The target is a carrier domain-containing protein from Gammaproteobacteria.

Target sequence: MCFKAGNDELDTVKNLMLMALRAAIAQALDVEMDELEPEQRLVEDLAMDADKRAELVELIADTFDGLTLDLDALETIGQIYEAVVLEEFRDLEAQAAATGELAA

Starting nanobody, numbered sequentially along the chain: EVQLVESGGGLVQPGGSLRLSCTTSTSTIDFILYGWYRQAPGKQRELVASISESGITRYADSMKGRFTISRDNARNTVFLEMNNLTTEDTAVYYCNAADLDRTFQLNYYWGQGTQVTVSS

In silico complex, binder last:
């Protein structure tokens, strides 16, 4: 039983954003969503080339309100998630954390 | 069971410095993100700084370059160096970590907090 209004809503938003990210990666790299694993390397394992890279950058920007990642600095699927979570989820994480001890 | 243990809090004079540490109880989980949050009495918990597994950092605008987050992967420890402290920095500071599982779900873990008091 939870006293915090909107916790289920915040979890739903995060899940939808993560699902949208997974779908964007799968689409750009021409891979099935359920075949993606966090440790897969974009170039060596998933054969990302310049065209796929550009498509992925565009899809991420479309999904996350103009977020532009430097994919040359990232090696793996998990690192894309790190970058997106760091940029887009920090305010959601603060709101989802109990506003202190009252919610616990 | 994952436990995060904060240390390094205490009493410090204005203008002073403090370094907080957060150590996890396990080396078997690769956390993609660590964060430091703080909560002053009667206020909402707020982000102070975060650092990704690859070392990318973010800071709340209000920290104005006085705080530095860093990570020692070999010791499963994350640090927050706080400089030029003022009484407005008085709060309980919480460590947070997140992992990404193989189904791409985020799992969050919180420490119990360490008190920082800035007082003359």
């Amino acid at each position: 039983m939870c006293f915090k209004a909107g916790n289920d809503e915040l979890d739903t938003v995060k899940n939808l954003m993560l699902m949208a990210l997974r779908a964007a990666i799968a689409q750009a790299l021409d891979v099935e969503m359920d075949e993606l694993e966090p440790e897969q390397r974009l170039v060596e394992d998933l054969a990302m080339d310049a065209d796929k890279r550009a498509e992925l950058v565009e899809l991420i920007a479309d999904t996350f309100d103009g977020l532009t990642l430097d994919l040359d600095a990232l090696e793996t699927i998990g690192q894309i998630y790190e970058a997106v979570v760091l940029e887009e989820f920090r305010d959601l994480e603060a709101q989802a954390a109990a506003t202190g001890e009252l919610a616990a | 069971e994952v436990q995060l243990v904060e240390s390094g809090g205490g009493l410090v004079q204005p203008g002073g410095s403090l370094r907080l540490s957060c150590t996890t109880s396990t080396s078997t989980i690769d956390f993609i993100l660590y964060g430091w949050y703080r909560q002053a009495p009667g206020k909402q918990r707020e982000l102070v700084a975060s650092i990704s597994e690859s070392g990318i950092t973010r800071y709340a605008d209000s920290m104005k370059g006085r705080f530095t987050i860093s990570r020692d992967n070999a010791r499963n420890t994350v640090f927050l160096e706080m400089n030029n402290l003022t009484t407005e920095d008085t709060a309980v500071y919480y460590c947070n970590a997140a992992d990404l599982d193989r189904t791409f779900q985020l799992n969050y873990y919180w420490g119990q907090g360490t008190q920082v008091t800035v007082s003359s």

Every structure and binding outcome here is a computed prediction, and none has been measured.

Q: The binder's Phe104, in CDR3, nestles among the target's Arg22, Leu36, Glu37, Pro38, Ile77 and Tyr81. Any predicted binding penalty from Phe104Thr?

A: Yes, a penalty, so the starting design remains the parent that mutants are built on. Threonine reaches only Arg22, the binder shifts, and its Leu106 leaves target Leu18. A small polar side chain probably cannot fill the pocket that held the ring.

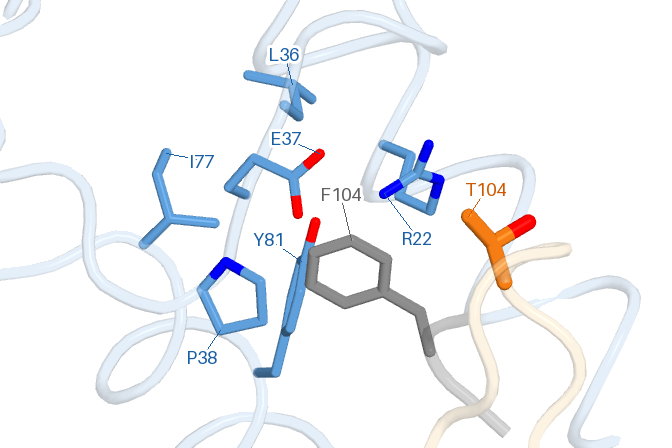
Phe104Thr beside target Arg22, Leu36, Glu37, Pro38, Ile77 and Tyr81, with the old side chain gray, the new one orange and target residues blue. Only one of the repeated predictions is pictured each time, with dashes for its possible hydrogen bonds; the text counts only contacts that most of the models share.

Q: The binder's Tyr59, in CDR2, only grazes target Arg90. What is your best estimate of whether Tyr59Trp strengthens, weakens or preserves binding?

A: Preserves it, by this estimate, and the parent stays. Tryptophan makes the same glancing contact, so the larger ring seems to find nothing more to hold.

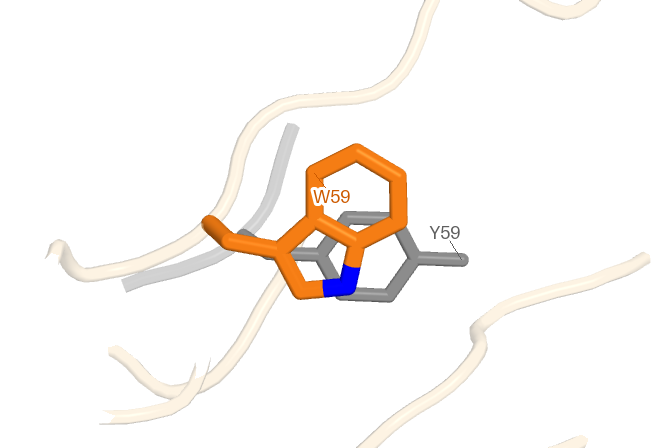
Tyr59Trp, with no target residue near enough to draw.

Q: The binder's Arg102, in CDR3, forms salt bridges with target Glu37 and Glu39. How does Arg102Gln affect the computed thermodynamic favourability of binding?

A: It is essentially unaffected, and the edit is not kept. Glutamine hydrogen-bonds to Glu39 and rests against target Pro38. Salt bridges exposed to water often contribute little, which may be why a neutral polar side chain can stand in.

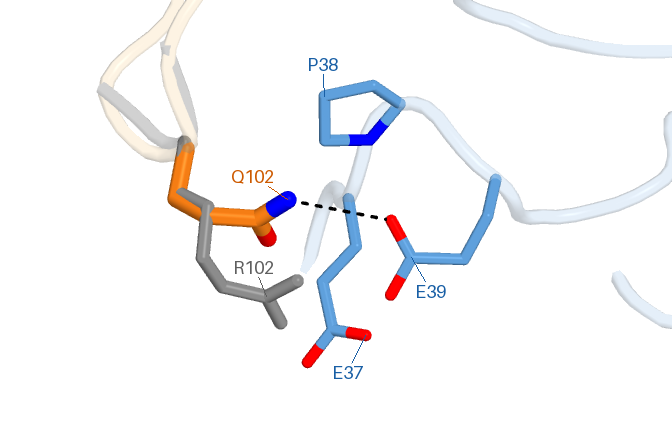
Arg102Gln beside target Glu37, Pro38 and Glu39.

Q: Can you tell me, please, whether predicted binding gets worse or better with Tyr59Arg, which replaces the binder tyrosine that brushes target Arg90?

A: Most likely neither, so the parent is unchanged. The new arginine has no lasting contact with the target, and a salt bridge that appears between binder Arg45 and target Glu101 brings no evident gain. Position 59 looks peripheral.

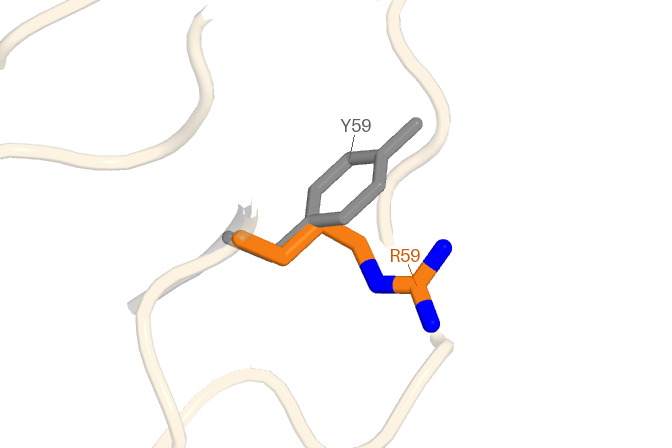
Tyr59Arg, with no target residue within drawing range.

Q: I'm planning to introduce Tyr108Thr in CDR3, where the binder's tyrosine lies against target Glu93 and hydrogen-bonds to it. What happens to binding in the model?

A: Predicted binding increases, and this mutant becomes the parent. Threonine hydrogen-bonds to target Asp11 instead. Elsewhere, binder Ile32 and Leu33 gain contact with target Val85, while binder Ser52 gains a hydrogen bond to target Glu82 and binder Glu53 no longer crowds that like charge. The smaller side chain may let the whole binding face settle more comfortably.

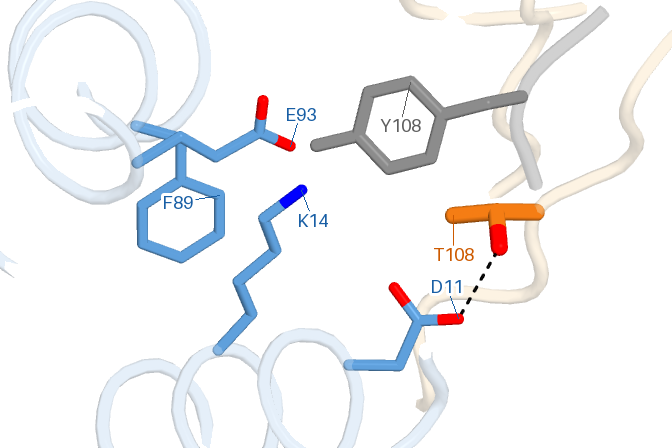
Tyr108Thr beside target Asp11, Lys14, Phe89 and Glu93.

Q: The binder's Glu53, in CDR2, now meets target Glu82 through a backbone hydrogen bond. Any predicted binding penalty from Glu53Tyr?

A: None; it's a bonus, and the edit joins Thr108 in the new parent. The backbone bond persists, and binder Ile32 gains contact with Glu82. Tyrosine adds no contact of its own, so the benefit plausibly comes from removing a negative charge near an acidic part of the target.

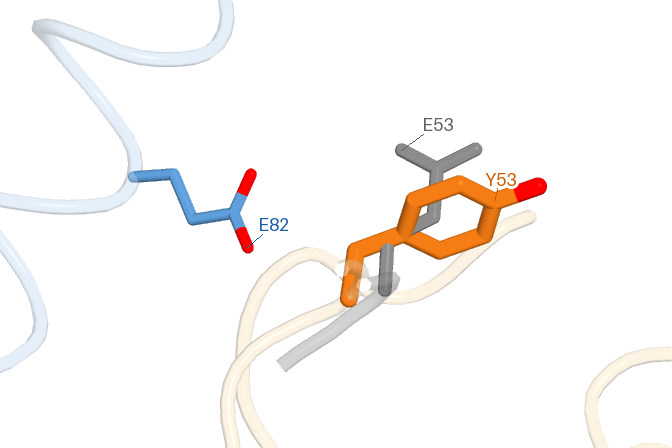
Glu53Tyr beside target Glu82.

Q: The binder's Ile32, in CDR1, sits against target Tyr81 and Glu82. Would you estimate that Ile32Leu strengthens, weakens or preserves binding?

A: Weakens, by this estimate, so isoleucine stays. Leucine touches Glu82 and Val85 but misses Tyr81, and binder Leu106 loses target Lys14. The two side chains are equally large and similarly oily, which suggests that the position of the branch matters on this helix.

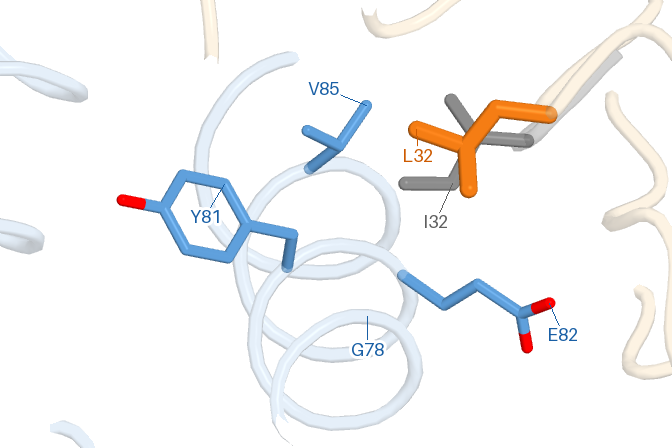
Ile32Leu beside target Gly78, Tyr81, Glu82 and Val85.

Q: How is the computed favourability of binding affected by Ile32His, at the same binder position facing target Tyr81 and Glu82?

A: It goes down sharply, and the parent stands. Histidine retains only Glu82. Despite some new packing elsewhere, binder Ser52 loses its hydrogen bond to Glu82, and Tyr53 and Ser54 lose their backbone bonds to it. A polar ring here seems to disturb the grip of the neighbouring CDR2.

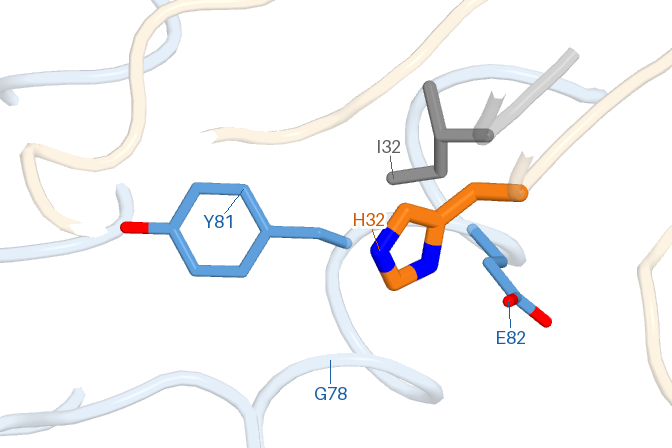
Ile32His beside target Gly78, Tyr81 and Glu82.

Q: Does predicted binding get worse or better with Phe104Gly, which removes the binder ring lying between target Arg22, Tyr81 and the Leu36 to Pro38 loop?

A: Much worse, most likely, and the mutant is dropped. Glycine merely skims target Asn15, Leu18 and Arg22, and the binder's Gln105 comes away from Asn15. The pocket is presumably left empty, and glycine may also make CDR3 floppier.

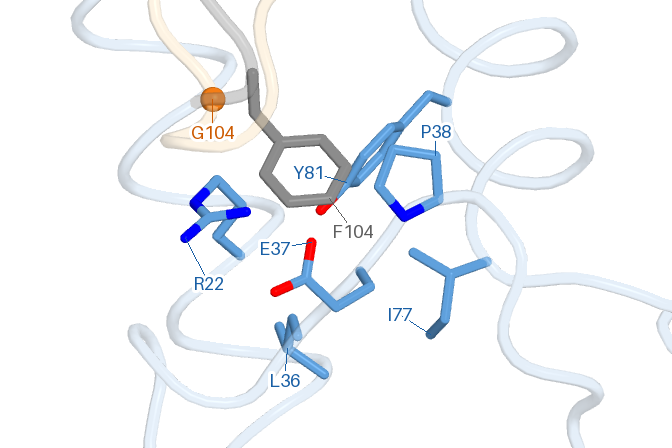
Phe104Gly beside target Arg22, Leu36, Glu37, Pro38, Ile77 and Tyr81.

Q: I'm planning to introduce Tyr53Arg, where the binder's tyrosine holds target Glu82 through its backbone. What is expected to happen to binding?

A: Predicted binding stays put, and the parent keeps tyrosine. Arginine lies against Glu82 and forms a salt bridge in place of the backbone bond. Since a neutral and a positive residue fare alike, avoiding a negative charge appears to matter more than supplying a positive one.

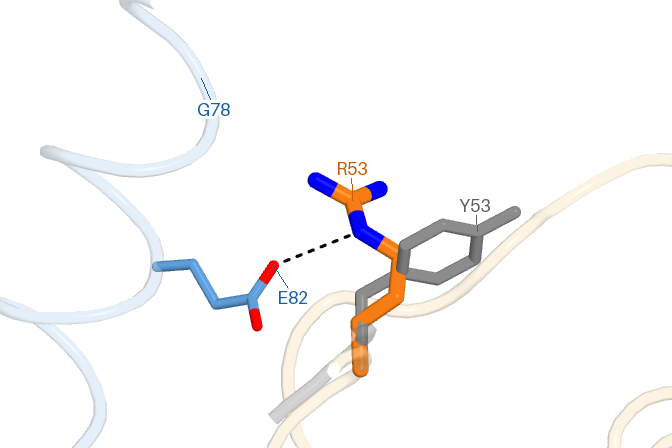
Tyr53Arg beside target Gly78 and Glu82.

Q: Any predicted binding penalty from Phe104Tyr, which adds a hydroxyl to the binder ring that contacts target Arg22, Leu36, Glu37, Pro38, Ile77 and Tyr81?

A: Yes, a large one, so phenylalanine stays. Tyrosine keeps most of the packing and hydrogen-bonds to the backbone of Leu36 and Glu37, but it loses Ile77. Binder Tyr53 also loses its bond to target Glu82. The pocket may be too snug for the hydroxyl, and the new bonds may not repay the cost of stripping water from it.

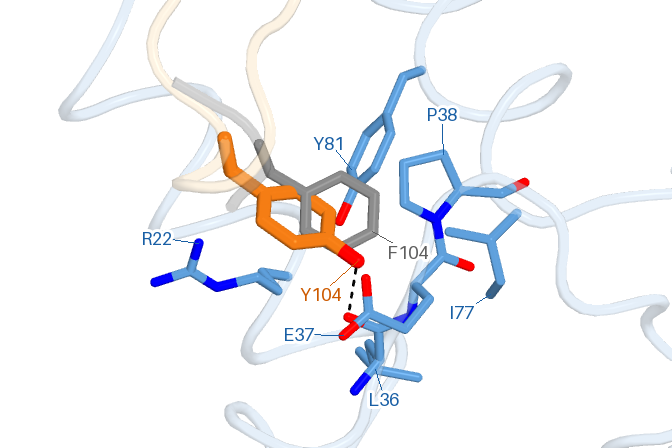
Phe104Tyr beside target Arg22, Leu36, Glu37, Pro38, Ile77 and Tyr81.

Q: The binder's Ile56, in CDR2, leans on target Leu86. By your best estimate, does Ile56Val strengthen, weaken or preserve binding?

A: Preserves it, by this estimate, and the edit is not carried forward. Valine still reaches Leu86, so a slightly shorter hydrophobic side chain seems sufficient.

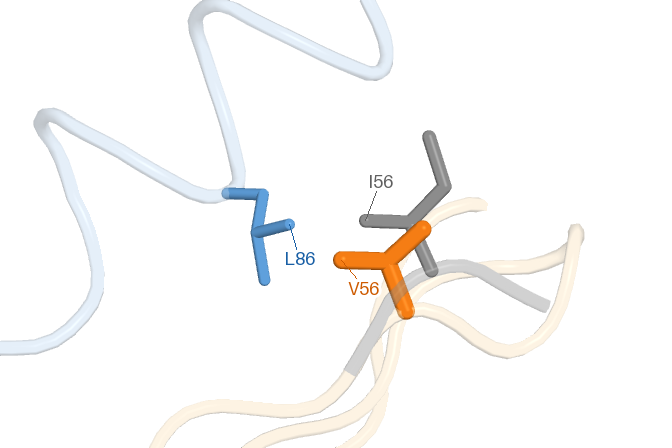
Ile56Val beside target Leu86.

Q: The binder's Ser52, in CDR2, hydrogen-bonds to target Glu82 and fits against both it and Leu86. How does Ser52Tyr affect the computed favourability of binding?

A: It goes down a long way, and serine is retained. Tyrosine contacts Glu82, Val85 and Leu86 but makes no hydrogen bond to Glu82. The binder moves, with its Leu33 leaving Val85 and Leu86 and its Leu47 leaving target Arg90. The ring probably acts as a wedge where only a small residue fits.

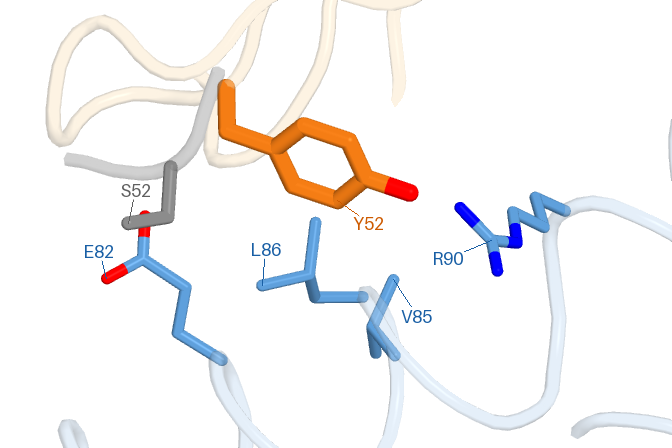
Ser52Tyr beside target Glu82, Val85, Leu86 and Arg90.

Q: Can you tell me whether predicted binding gets worse or better with Ile32Phe, replacing the binder isoleucine that rests on target Tyr81 and Glu82?

A: Worse, most likely, so the parent is unchanged. Phenylalanine keeps both partners and adds Val85. However, binder Leu33 loses Val85, and binder Tyr53 and Ser54 lose their backbone bonds to Glu82. The extra bulk seems to win contact at its neighbours' expense.

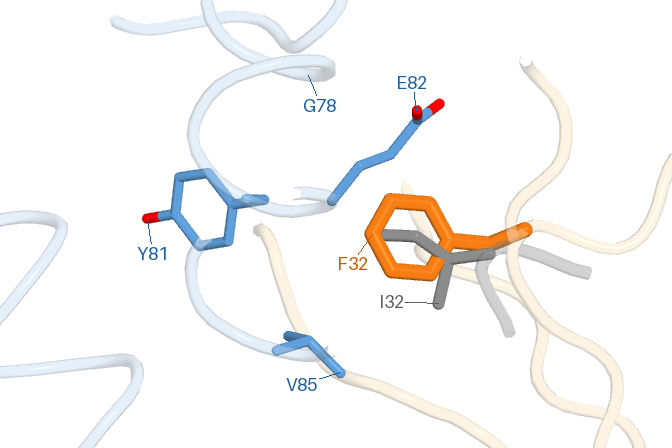
Ile32Phe beside target Gly78, Tyr81, Glu82 and Val85.

Q: I'm planning to introduce Ile32Pro at that binder site, where isoleucine touches target Tyr81 and Glu82. What happens to binding in the model?

A: Predicted binding decreases greatly, and the edit is discarded. Proline touches only Glu82. Farther away, binder Arg58 loses target Arg90, and binder Thr108 loses a hydrogen bond to target Asp11. Proline is probably too short to reach Tyr81, and its rigid backbone may reshape CDR1.

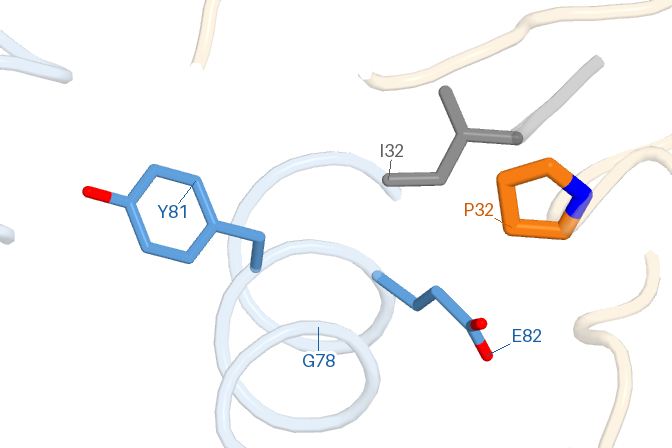
Ile32Pro beside target Gly78, Tyr81 and Glu82.

Q: Any predicted binding penalty from Phe104Ala, which trims the binder's ring to a methyl group in the pocket bounded by target Arg22, Pro38, Ile77 and Tyr81?

A: Yes, a heavy one, and the parent stays. Alanine contacts only Arg22, while binder Thr103 loses its backbone bond to that residue and binder Gln105 leaves target Asn15. Being nonpolar is apparently not enough, because the side chain must also fill the space.

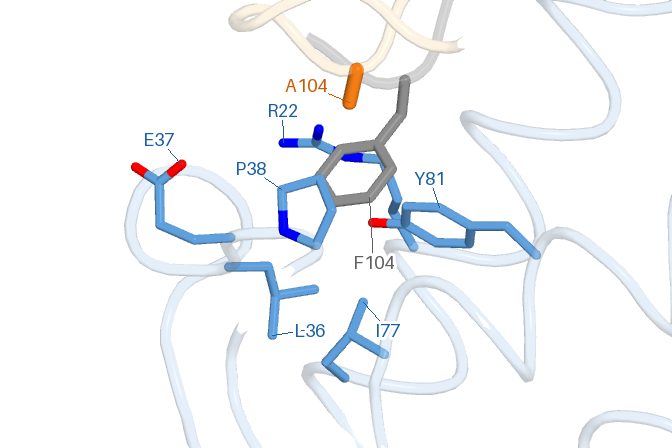
Phe104Ala beside target Arg22, Leu36, Glu37, Pro38, Ile77 and Tyr81.

Q: The binder's Ala98, in CDR3, makes no consistent contact with the target. What is your best estimate of whether Ala98Leu strengthens, weakens or preserves binding?

A: Strengthens, by this estimate, and Leu98 joins Tyr53 and Thr108 in the new parent. Leucine reaches target Phe89, and binder Thr108 gains a hydrogen bond to target Lys14. The longer side chain likely fills a hydrophobic gap that alanine left open.

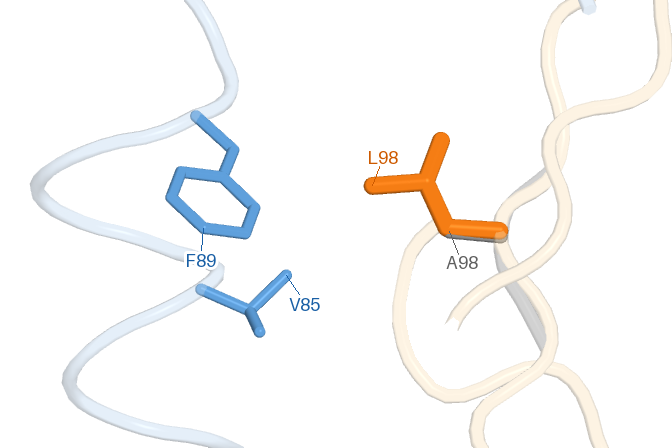
Ala98Leu beside target Val85 and Phe89.

Q: How is the computed favourability of binding affected by Arg102Pro, which replaces the binder arginine paired with target Glu37 and Glu39?

A: It goes down, so arginine remains. Proline only brushes target Pro38. Binder Leu98 loses target Phe89, and binder Thr108 loses its backbone bond to target Asp11. Glutamine was tolerated here in an earlier parent, so lost charge alone is an unlikely explanation. Proline offers the glutamates no hydrogen bond and may also bend CDR3.

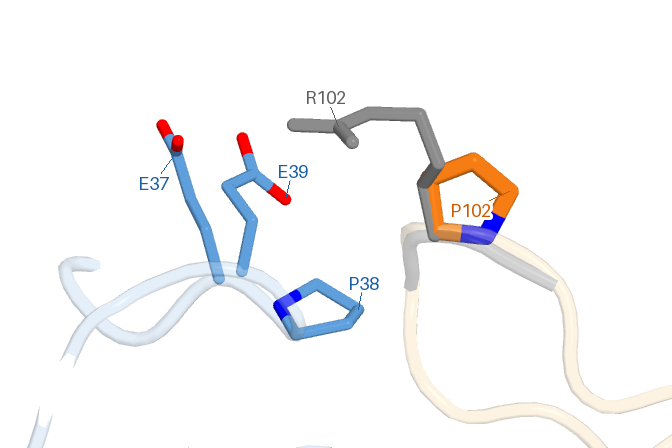
Arg102Pro beside target Glu37, Pro38 and Glu39.

Q: In the current parent, the binder's Ile32 contacts target Val85 as well as Tyr81 and Glu82. Does predicted binding get worse or better with Ile32Leu in this setting?

A: Worse, most likely, and the parent stands. Leucine again keeps Glu82 and Val85 but misses Tyr81. Binder Leu33, Ser50 and Leu98 also lose target Leu86, Arg90 and Phe89, respectively. Seeing this outcome in two parents supports a preference for isoleucine's particular shape.

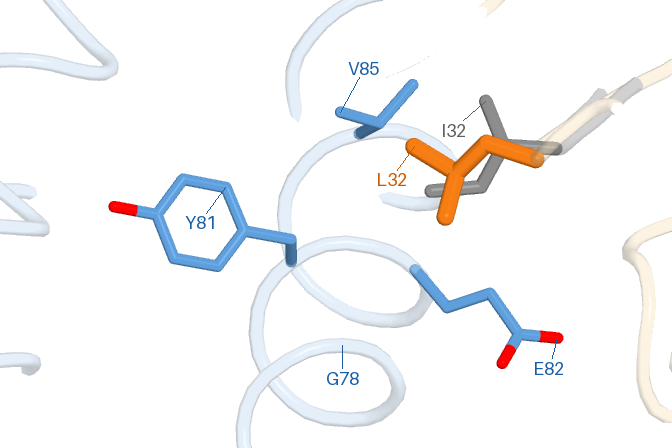
Ile32Leu beside target Gly78, Tyr81, Glu82 and Val85.

Q: Which design comes out best overall?

A: The one carrying Glu53Tyr, Ala98Leu and Tyr108Thr. It is predicted to bind far better than the starting nanobody, and its interface is modelled with confidence.

Its sequence is: EVQLVESGGGLVQPGGSLRLSCTTSTSTIDFILYGWYRQAPGKQRELVASISYSGITRYADSMKGRFTISRDNARNTVFLEMNNLTTEDTAVYYCNALDLDRTFQLNTYWGQGTQVTVSS

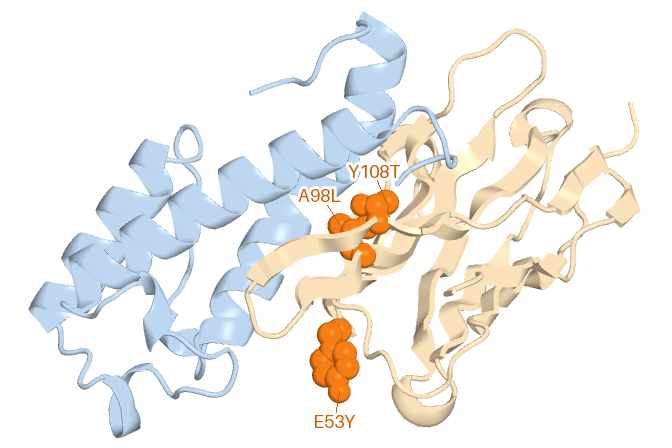
The whole final complex, with the target pale blue, the binder pale orange and the side chains that differ from the start as orange spheres.

Q: What does this target want from a binder?

A: The predictions favor phenylalanine at binder position 104, filling the pocket formed by target Arg22, Leu36, Glu37, Pro38, Ile77 and Tyr81. Along the target helix bearing Tyr81, Glu82, Val85 and Leu86, they favor isoleucine at binder position 32, a small hydrogen-bonding serine at 52, and a neutral or positive residue at 53, leaving CDR2 free to hold Glu82. They also favor leucine at 98 against target Phe89, and threonine at 108 near target Asp11 and Lys14.

There is more freedom at binder position 56, where valine does as well as isoleucine, at 102, where glutamine can replace arginine, and at the peripheral 59. The changes to avoid, by these predictions, are shrinking Phe104 or giving it a hydroxyl, reshaping Ile32, adding bulk at 52, placing a negative charge at 53, and putting proline at 102.